# Shaping a nanobody against a bacterial HMA domain protein

The target is an HMA (heavy-metal-associated) domain-containing protein from Flavobacteriaceae. The site is a stretch of β-strand together with nearby loops and short helical segments, and the binder is a nanobody. Nothing here is measured: every structure and every verdict on binding comes from computation.

Target sequence: MKKLIIICLLIAPLSLSAQSEKNVKSNFEVNGNCEMCKKRIEKAALSVKGVKMVIWDIPSNIITVTHNTSKAPLRNIQKAIADVGHDTPLVKASDEVYNELPMCCLYERKIE

Starting nanobody: EVQLVESGGGLVQAGGSLRLSCVASGIIFPLTHAAWYRQPPGNERDWVATIKESNETIADSVKGRFTVSRDNAKNTLYLQMNSLEPEDTATYYCWDTRKFIWGQGTLVTVSS

Folding the sequences together gives this model.
């Protein structure tokens, strides 16, 4: 007599998806002076996959980003901004790129 | 050599208060452009408050509960945290935007 031992291996993937679909709002400082800086900063931040909305406030120098933290970690957003010449807390813009900014965009960086 | 050293963190019950300090060493001029950031466990570092010269800016999430101030004579930045909530649990960092220098952080744990 054949005993059918059907072990239904419910290999339910035990990877309960920790992947959040949620976007979060984060804030950080971005150095800059003017509307030209605002356009450059916001364009750079929006270019990062996973960033949904960006507002950089000129008077406070605080950027607000709405982003998916898995796709667009803050370091990646800050690197994109620094790569176009604007210092961020985690990534400093290179001197070369900073010095190529328009004169009205040359925010104060160093005090000796 | 310039260093930022945070202190004043610890364990506190919800509704309590803490005052964080950030002392700048090796600086001959005051901390004129400095900020507080916090990193909750498992999350990214997020902006809390900035002081630039005479202007103070506070993140919306803590406005009305947290106050930033500076004592130029002591070259010290303060963060007064009132009405603490468990969501305020984080490592708090001092940041000098001009010198691009982070402190080592001080842990704040708010128990419910």
């Amino acid at each position: 007599m054949k005993k059918l031992i059907i072990i239904c291996l419910l290999i339910a993937p035990l990877s309960l998806s920790a992947q959040s679909e949620k976007n979060v709002k984060s804030n950080f400082e971005v150095n800059g002076n003017c509307e030209m800086c605002k356009k450059r900063i916001e364009k750079a931040a929006l270019s990062v996959k996973g960033v949904k909305m960006v507002i950089w406030d000129i008077p406070s120098n605080i950027i607000t980003v709405t982003h998916n933290t898995s796709k667009a970690p803050l370091r990646n957003i800050q690197k994109a901004i620094a790569d176009v010449g604007h210092d961020t807390p985690l990534v400093k813009a290179s001197d070369e790129v900073y010095n190529e900014l328009p004169m009205c965009c040359l925010y104060e960086r160093k005090i000796e | 050599e310039v260093q930022l050293v945070e202190s004043g963190g610890g364990l506190v019950q919800a509704g309590g208060s803490l005052r964080l300090s950030c002392v700048a060493s090796g600086i001959i001029f005051p901390l004129t452009h400095a900020a507080w950031y916090r990193q909750p466990p498992g999350n990214e570092r997020d902006w809390v408050a900035t002081i630039k010269e005479s202007n103070e800016t506070i993140a919306d999430s803590v406005k009305g509960r947290f106050t930033v101030s500076r004592d130029n004579a002591k070259n010290t930045l303060y963060l007064q945290m009132n009405s603490l909530e468990p969501e305020d649990t984080a490592t708090y960092y001092c940041w000098d935007t001009r010198k691009f220098i982070w402190g080592q952080g001080t842990l704040v744990t708010v128990s419910s």

Residues are numbered sequentially along each chain, without an antibody numbering scheme. At the outset, the binder's framework residues Tyr37, Asp46 and Trp47 lie along the target's strand from Asn27 to Glu29. The binder's CDR2 loop reaches Glu29 and Asn61, while CDR3 meets the target's Thr88–Lys92 loop and C-terminal tail. Each mutant is made from, and compared with, the best design so far, called the incumbent.

## CDR3 and the target's loop and tail

Which is predicted to bind more strongly, the starting design or its CDR3 mutant Phe100Arg? The starting design, by a wide margin. The phenyl ring rests on the target's Thr88, Pro89, Val91 and Lys92, whereas the mutant cannot be placed reliably. A flexible cation is probably a poor substitute for a flat ring, particularly beside a lysine.

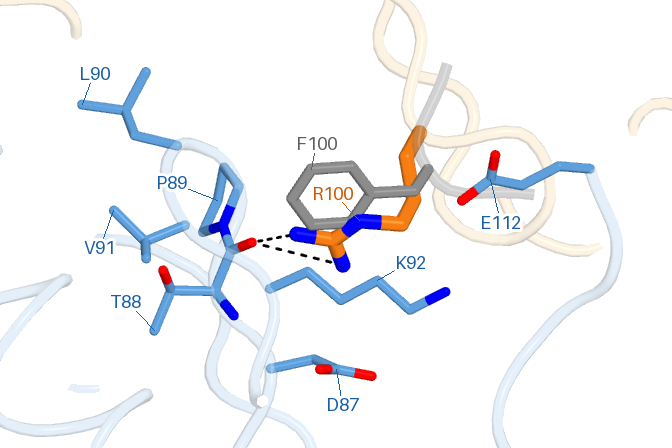
Phe100Arg near the target's Thr88–Lys92 loop, with the old side chain gray, the new one orange and target residues blue. Only one of the repeated predictions is pictured each time, with dashes for its possible hydrogen bonds; the text goes by what most predictions agree on, which may be fewer bonds.

Does the Arg98Asp mutant, also in CDR3, hold the target more tightly in the model? Seemingly yes, and it becomes the incumbent. Arginine forms a salt bridge with the target's Glu108 and leans on Ile111; aspartate pairs with Lys110 instead. The tail offers both charges, and the shorter side chain may let CDR3 settle better. The binder's His33 and Thr97 also gain hydrogen bonds to the target's Glu29, although Phe100 slips off Pro89.

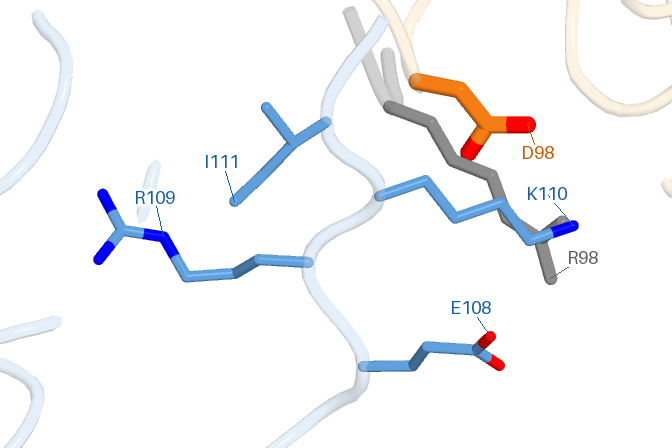
Arg98Asp beside the target's Glu108, Lys110 and Ile111.

With Asp98 in place, is the target expected to be bound less tightly after Phe100Arg? Yes, far less tightly. The ring's contacts with the target's Thr88, Val91 and Lys92 again give way to an uncertain placement, so reversing the nearby charge does not appear to make arginine acceptable.

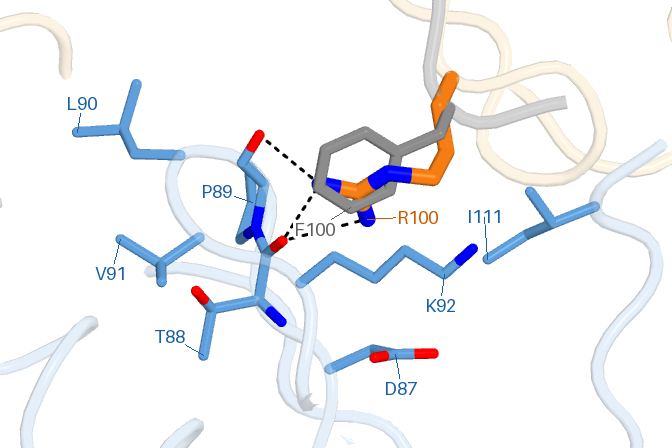
Phe100Arg in the Asp98 design, near the target's Thr88–Lys92 loop and Ile111.

## CDR1 and CDR2

How does the CDR1 mutation Phe29Lys rank against the incumbent in predicted binding? The incumbent is much stronger and stays. Neither side chain touches the target consistently, so the contacts do not explain the loss. The binder's Phe29 may support the fold of its own loop.

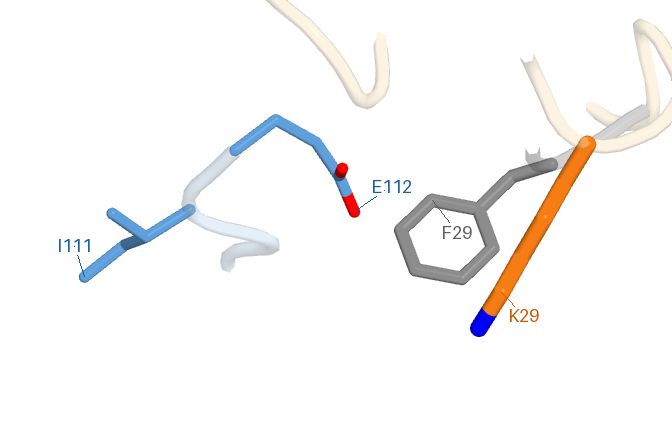
The binder's Phe29Lys, with the target's Ile111 and Glu112.

Does Thr50Val, in CDR2, give a tighter modelled hold? Seemingly not; the grip loosens. Threonine hydrogen-bonds to the target's Glu29, while valine only grazes it. The two side chains are nearly the same shape, which points to the hydroxyl as what this carboxylate needs.

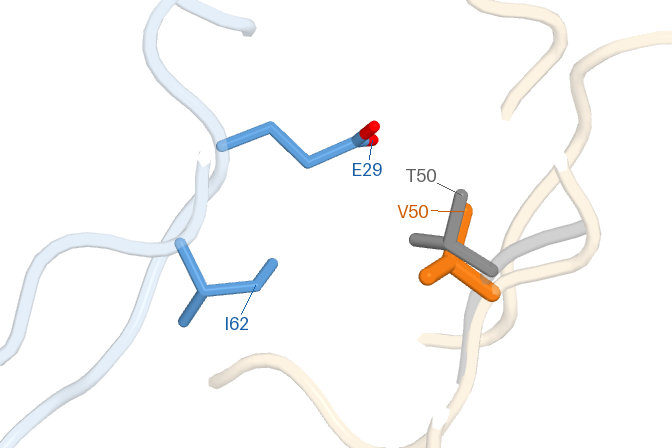
Thr50Val beside the target's Glu29 and Ile62.

## Along CDR3 and CDR1

Is the target predicted to be bound less tightly after Phe100Leu? Yes, less tightly. Leucine keeps contact with the target's Lys92 but trades Thr88 and Val91 for Asp87 and Ile111, and the binder's Thr97 now presses against Glu29. Hydrophobicity alone seems insufficient, perhaps because a branched chain cannot lie along the loop as a ring does.

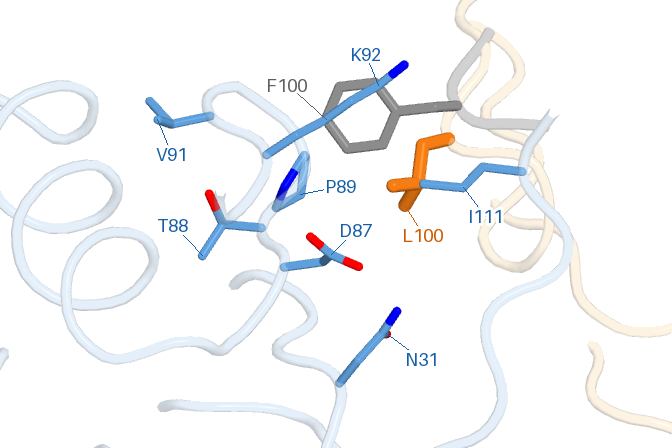
Phe100Leu among the target's Asp87, Thr88, Val91, Lys92 and Ile111.

Between Phe100Val and the incumbent, which has the stronger computed binding? The incumbent, by far. The mutant has no dependable bound arrangement. Valine is shorter still than leucine and probably cannot span the surface that phenylalanine covers on the target's Thr88, Val91 and Lys92.

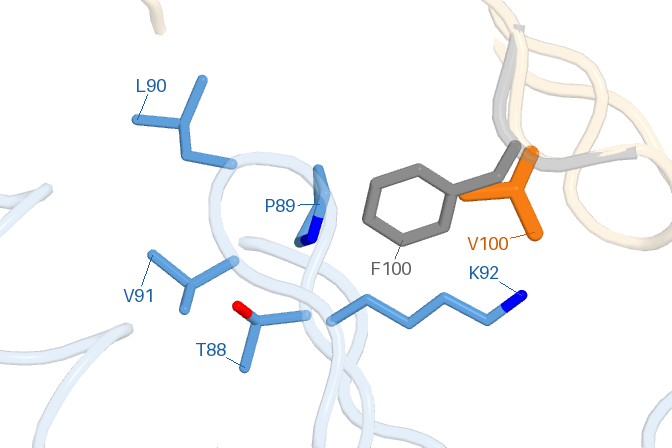
Phe100Val laid onto the earlier design's pose, beside the target's Thr88–Lys92 loop.

Does a mutant carrying both Phe29Trp and Asp98Glu hold on more tightly in the model? Seemingly not; its grip loosens sharply, and its position becomes uncertain. The binder's Phe29 has no lasting target contact to lose, whereas Asp98 pairs with the target's Lys110. Both mutations preserve the chemistry while adding size, and either could be responsible.

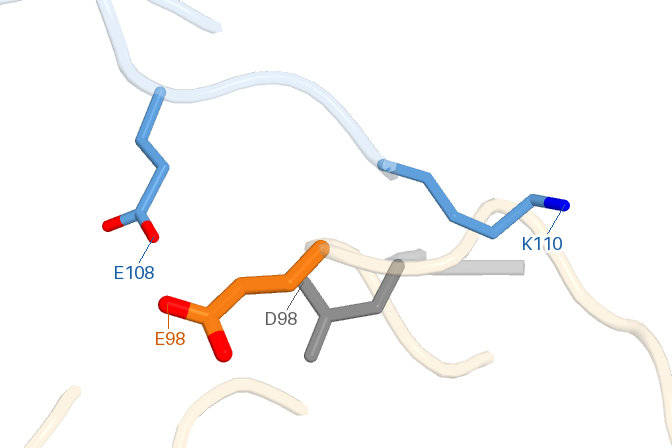
Asp98Glu, from the double mutant, beside the target's Glu108 and Lys110.

Should we expect the target to be bound less tightly after His33Tyr in CDR1? Yes, much less tightly. Histidine hydrogen-bonds to the target's Glu29, and with tyrosine no convincing complex emerges. Tyrosine can donate a hydrogen bond too, but its hydroxyl sits farther out and may overshoot the carboxylate.

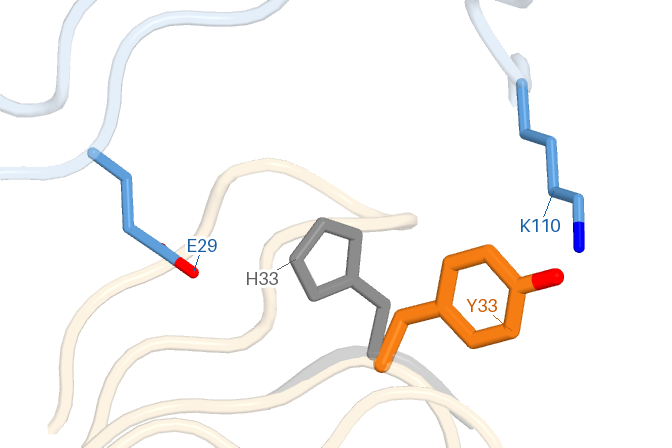
His33Tyr laid onto the earlier design's pose, with the target's Glu29 and Lys110.

## The rim of CDR2 and the middle of CDR3

Which is modelled as the stronger binder, the CDR2 mutant Thr57Phe or the incumbent? Neither; they look equivalent, and Thr57 stays. Threonine just brushes the target's Ser60, while phenylalanine lies against both Pro59 and Ser60. The binder's Lys52 also gains a hydrogen bond to the Pro59 backbone, and Phe100 regains Pro89. Added contact need not mean better predicted binding.

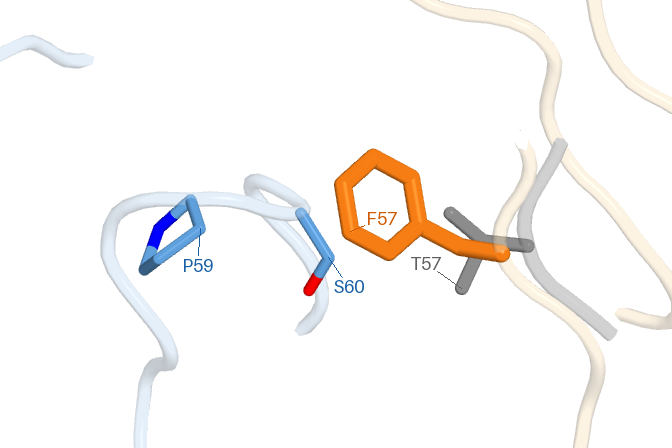
Thr57Phe beside the target's Pro59 and Ser60.

Does Phe100Tyr tighten the predicted hold? Seemingly yes, and this mutant takes over as incumbent. The ring sits on the target's Thr88, Pro89 and Lys92, and the residue now hydrogen-bonds to the backbone at Thr88, Pro89, Val91 and Lys92. A loop's exposed backbone offers polar partners that a hydroxyl can use and a bare ring cannot. That plausibly outweighs the hydrogen bond the binder's Trp102 loses to the Pro89 backbone.

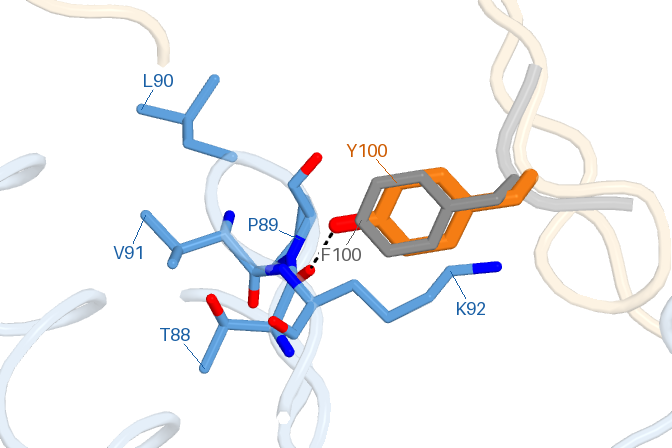
Phe100Tyr against the target's Thr88, Pro89, Val91 and Lys92.

Will the modelled target be bound less tightly after Thr97Ala in CDR3? No, more tightly, so Ala97 is carried forward. Threonine's hydrogen bond to the target's Glu29 disappears and alanine makes no regular contact, but the binder's Trp102 recovers its bond to the Pro89 backbone. Glu29 has other partners, and a smaller residue may give CDR3 room to seat itself.

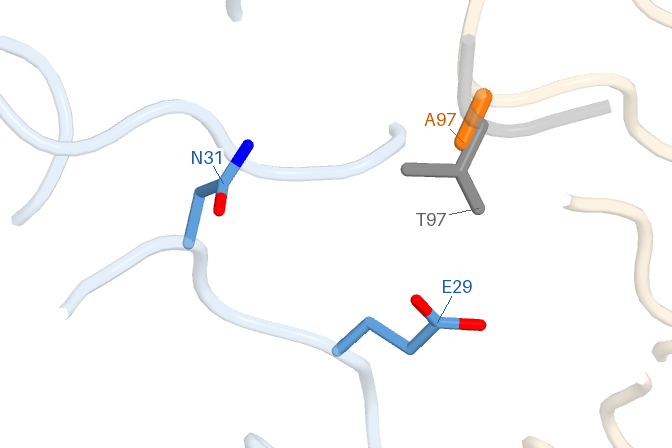
Thr97Ala near the target's Glu29 and Asn31.

How does the reversal Tyr100Phe compare with the incumbent in predicted strength? The incumbent binds more strongly and keeps its place. Phenylalanine still covers the target's Thr88, Pro89, Val91 and Lys92, but the backbone hydrogen bonds vanish. Since only the hydroxyl is removed, the comparison supports its contribution.

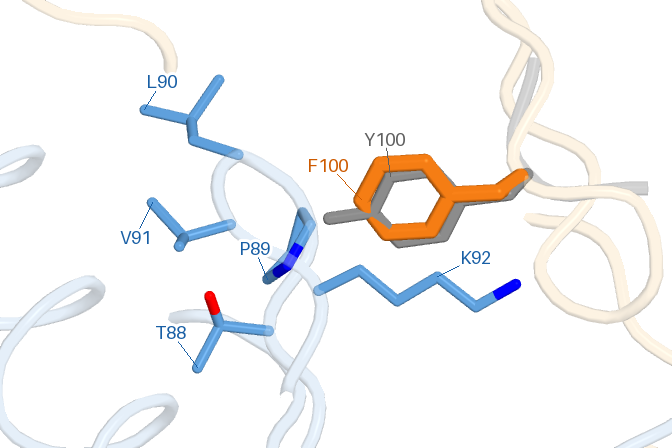
Tyr100Phe against the target's Thr88–Lys92 loop.

## The loops around the target's Glu29 and Pro59

Do Asn55Arg in CDR2 and Ala97Ser in CDR3 together give a tighter computed hold? Seemingly yes, and both enter the incumbent. Asparagine has no stable partner, whereas the longer arginine reaches the backbone of the target's Pro59 with a hydrogen bond. Serine lightly touches Asn31, and the binder's Trp95 loses contact with Glu29. The new bond is an appealing explanation, but this pairing cannot separate the two mutations.

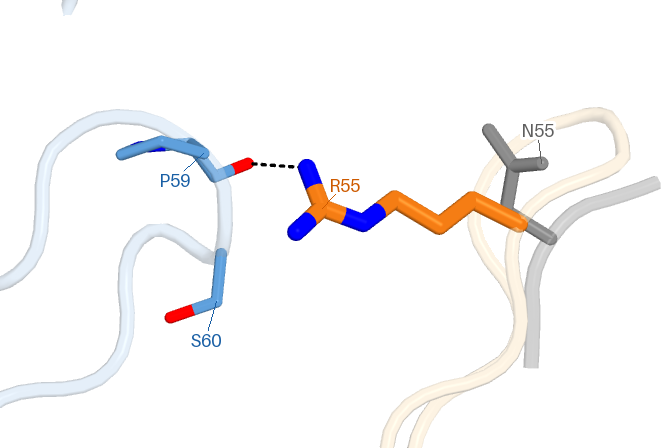
Asn55Arg, from the double mutant, beside the target's Pro59 and Ser60.

Is the target expected to be bound less tightly after Ala35Ser in CDR1 combined with Tyr100Ser? Yes, far less tightly. Ser35 hydrogen-bonds to the target's Glu29, which alanine only skims, while the binder's Thr50 stops packing against it. Ser100 gives up all of tyrosine's contacts with the Thr88–Lys92 loop. Earlier mutants make the missing ring the likelier cause, though Ser35 is not tested alone.

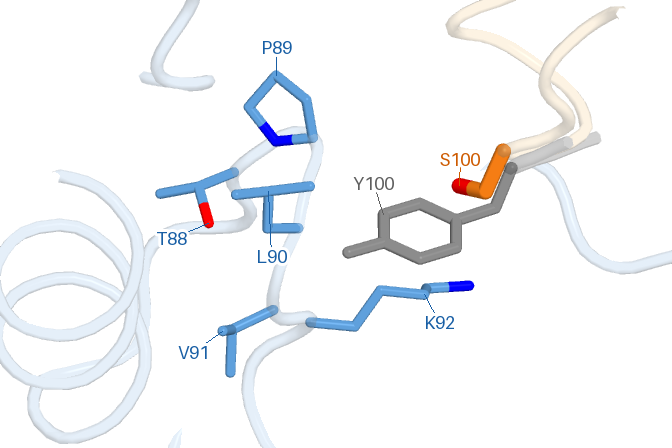
Tyr100Ser, from the double mutant, beside the target's Thr88–Lys92 loop.

Which does the prediction prefer, Ala35Val with Ser97Ile or the incumbent? The incumbent, by a large margin. The binder's small Ala35 and Ser97 only just reach the target's Glu29 and Asn31, respectively, and the mutant finds no trustworthy placement. Branched, nonpolar side chains may crowd this polar patch, but the blame cannot be divided between them.

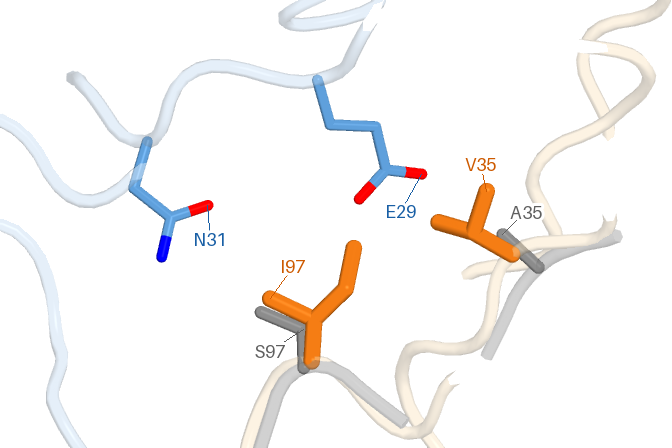
Ala35Val and Ser97Ile laid onto the earlier design's pose, near the target's Glu29 and Asn31.

Does the Arg55His mutant hold on more tightly in the model? Seemingly not; its grip loosens greatly. The hydrogen bond to the target's Pro59 backbone is lost, and histidine finds no replacement. Like asparagine, it is probably too short to reach, which suggests that arginine matters in this incumbent.

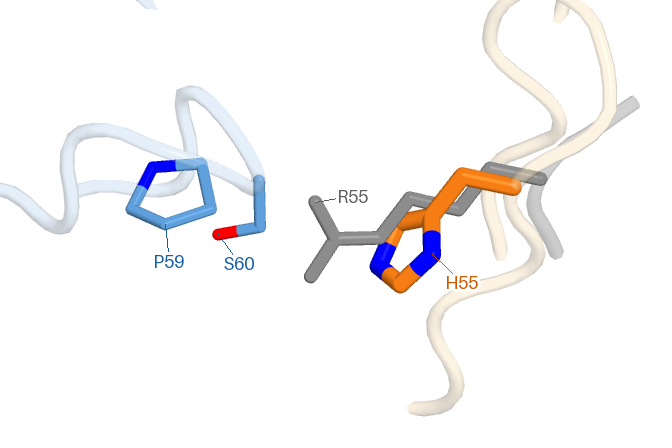
Arg55His beside the target's Pro59 and Ser60.

Will the target be bound less tightly, by prediction, after Lys52His in CDR2? Yes, much less tightly. Lysine hydrogen-bonds to the target's Asn61, and the mutant cannot be positioned with any assurance. A short, mostly neutral ring may lack the reach, as well as the charge that suits the nearby Glu29.

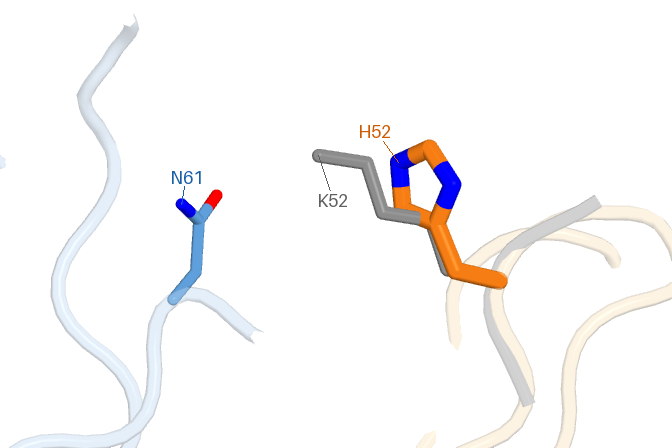
Lys52His laid onto the earlier design's pose, with the target's Asn61.

How does Thr50Phe rank against the incumbent in computed binding? The incumbent is far stronger and remains. Threonine both touches and hydrogen-bonds to the target's Glu29, while the mutant's placement is unresolved. Like valine, phenylalanine lacks the hydroxyl, and its extra bulk may explain the steeper loss.

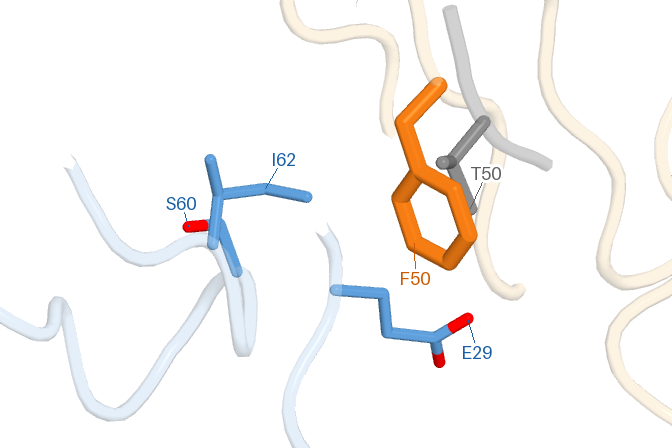
Thr50Phe near the target's Glu29, Ser60 and Ile62.

## What the target asks of a binder

The best design carries Asn55Arg, Thr97Ser (by way of alanine), Arg98Asp and Phe100Tyr. It is predicted to bind far better than the starting nanobody, with a confidently modelled interface.

Its sequence: EVQLVESGGGLVQAGGSLRLSCVASGIIFPLTHAAWYRQPPGNERDWVATIKESRETIADSVKGRFTVSRDNAKNTLYLQMNSLEPEDTATYYCWDSDKYIWGQGTLVTVSS

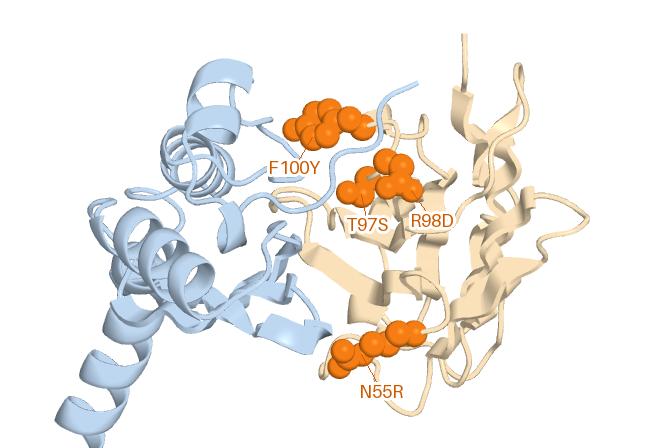
The whole final complex, with the target pale blue, the binder pale orange and the side chains that differ from the start as orange spheres.

The modelled interface rests on binder residues that are never mutated here. Tyr37, Asp46 and Trp47 hydrogen-bond to the backbone of the target's strand, Glu44 meets Pro73 and Leu74, and Tyr37, Trp95 and Trp102 surround Pro89.

On that base, the predictions favor an aromatic ring at binder position 100, preferably tyrosine, which can both cover the target's Thr88–Lys92 loop and bond to its backbone. They favor compact hydrogen-bond donors, His33 and Thr50, facing the target's Glu29, and long donors, Lys52 and Arg55, reaching Asn61 and the Pro59 backbone. Near the target's Lys110 they prefer aspartate to arginine at position 98, although the final model shows contact there without the salt bridge. Position 97 appears best kept small, and a ring at 57 brings no evident gain.

The predictions argue against charged or aliphatic replacements at binder position 100, nonpolar ones at 50, tyrosine at 33, histidine at 52 or 55, and enlarging 35 and 97 together. They also favor keeping the binder's Phe29 over lysine, even though it makes no consistent contact with the target.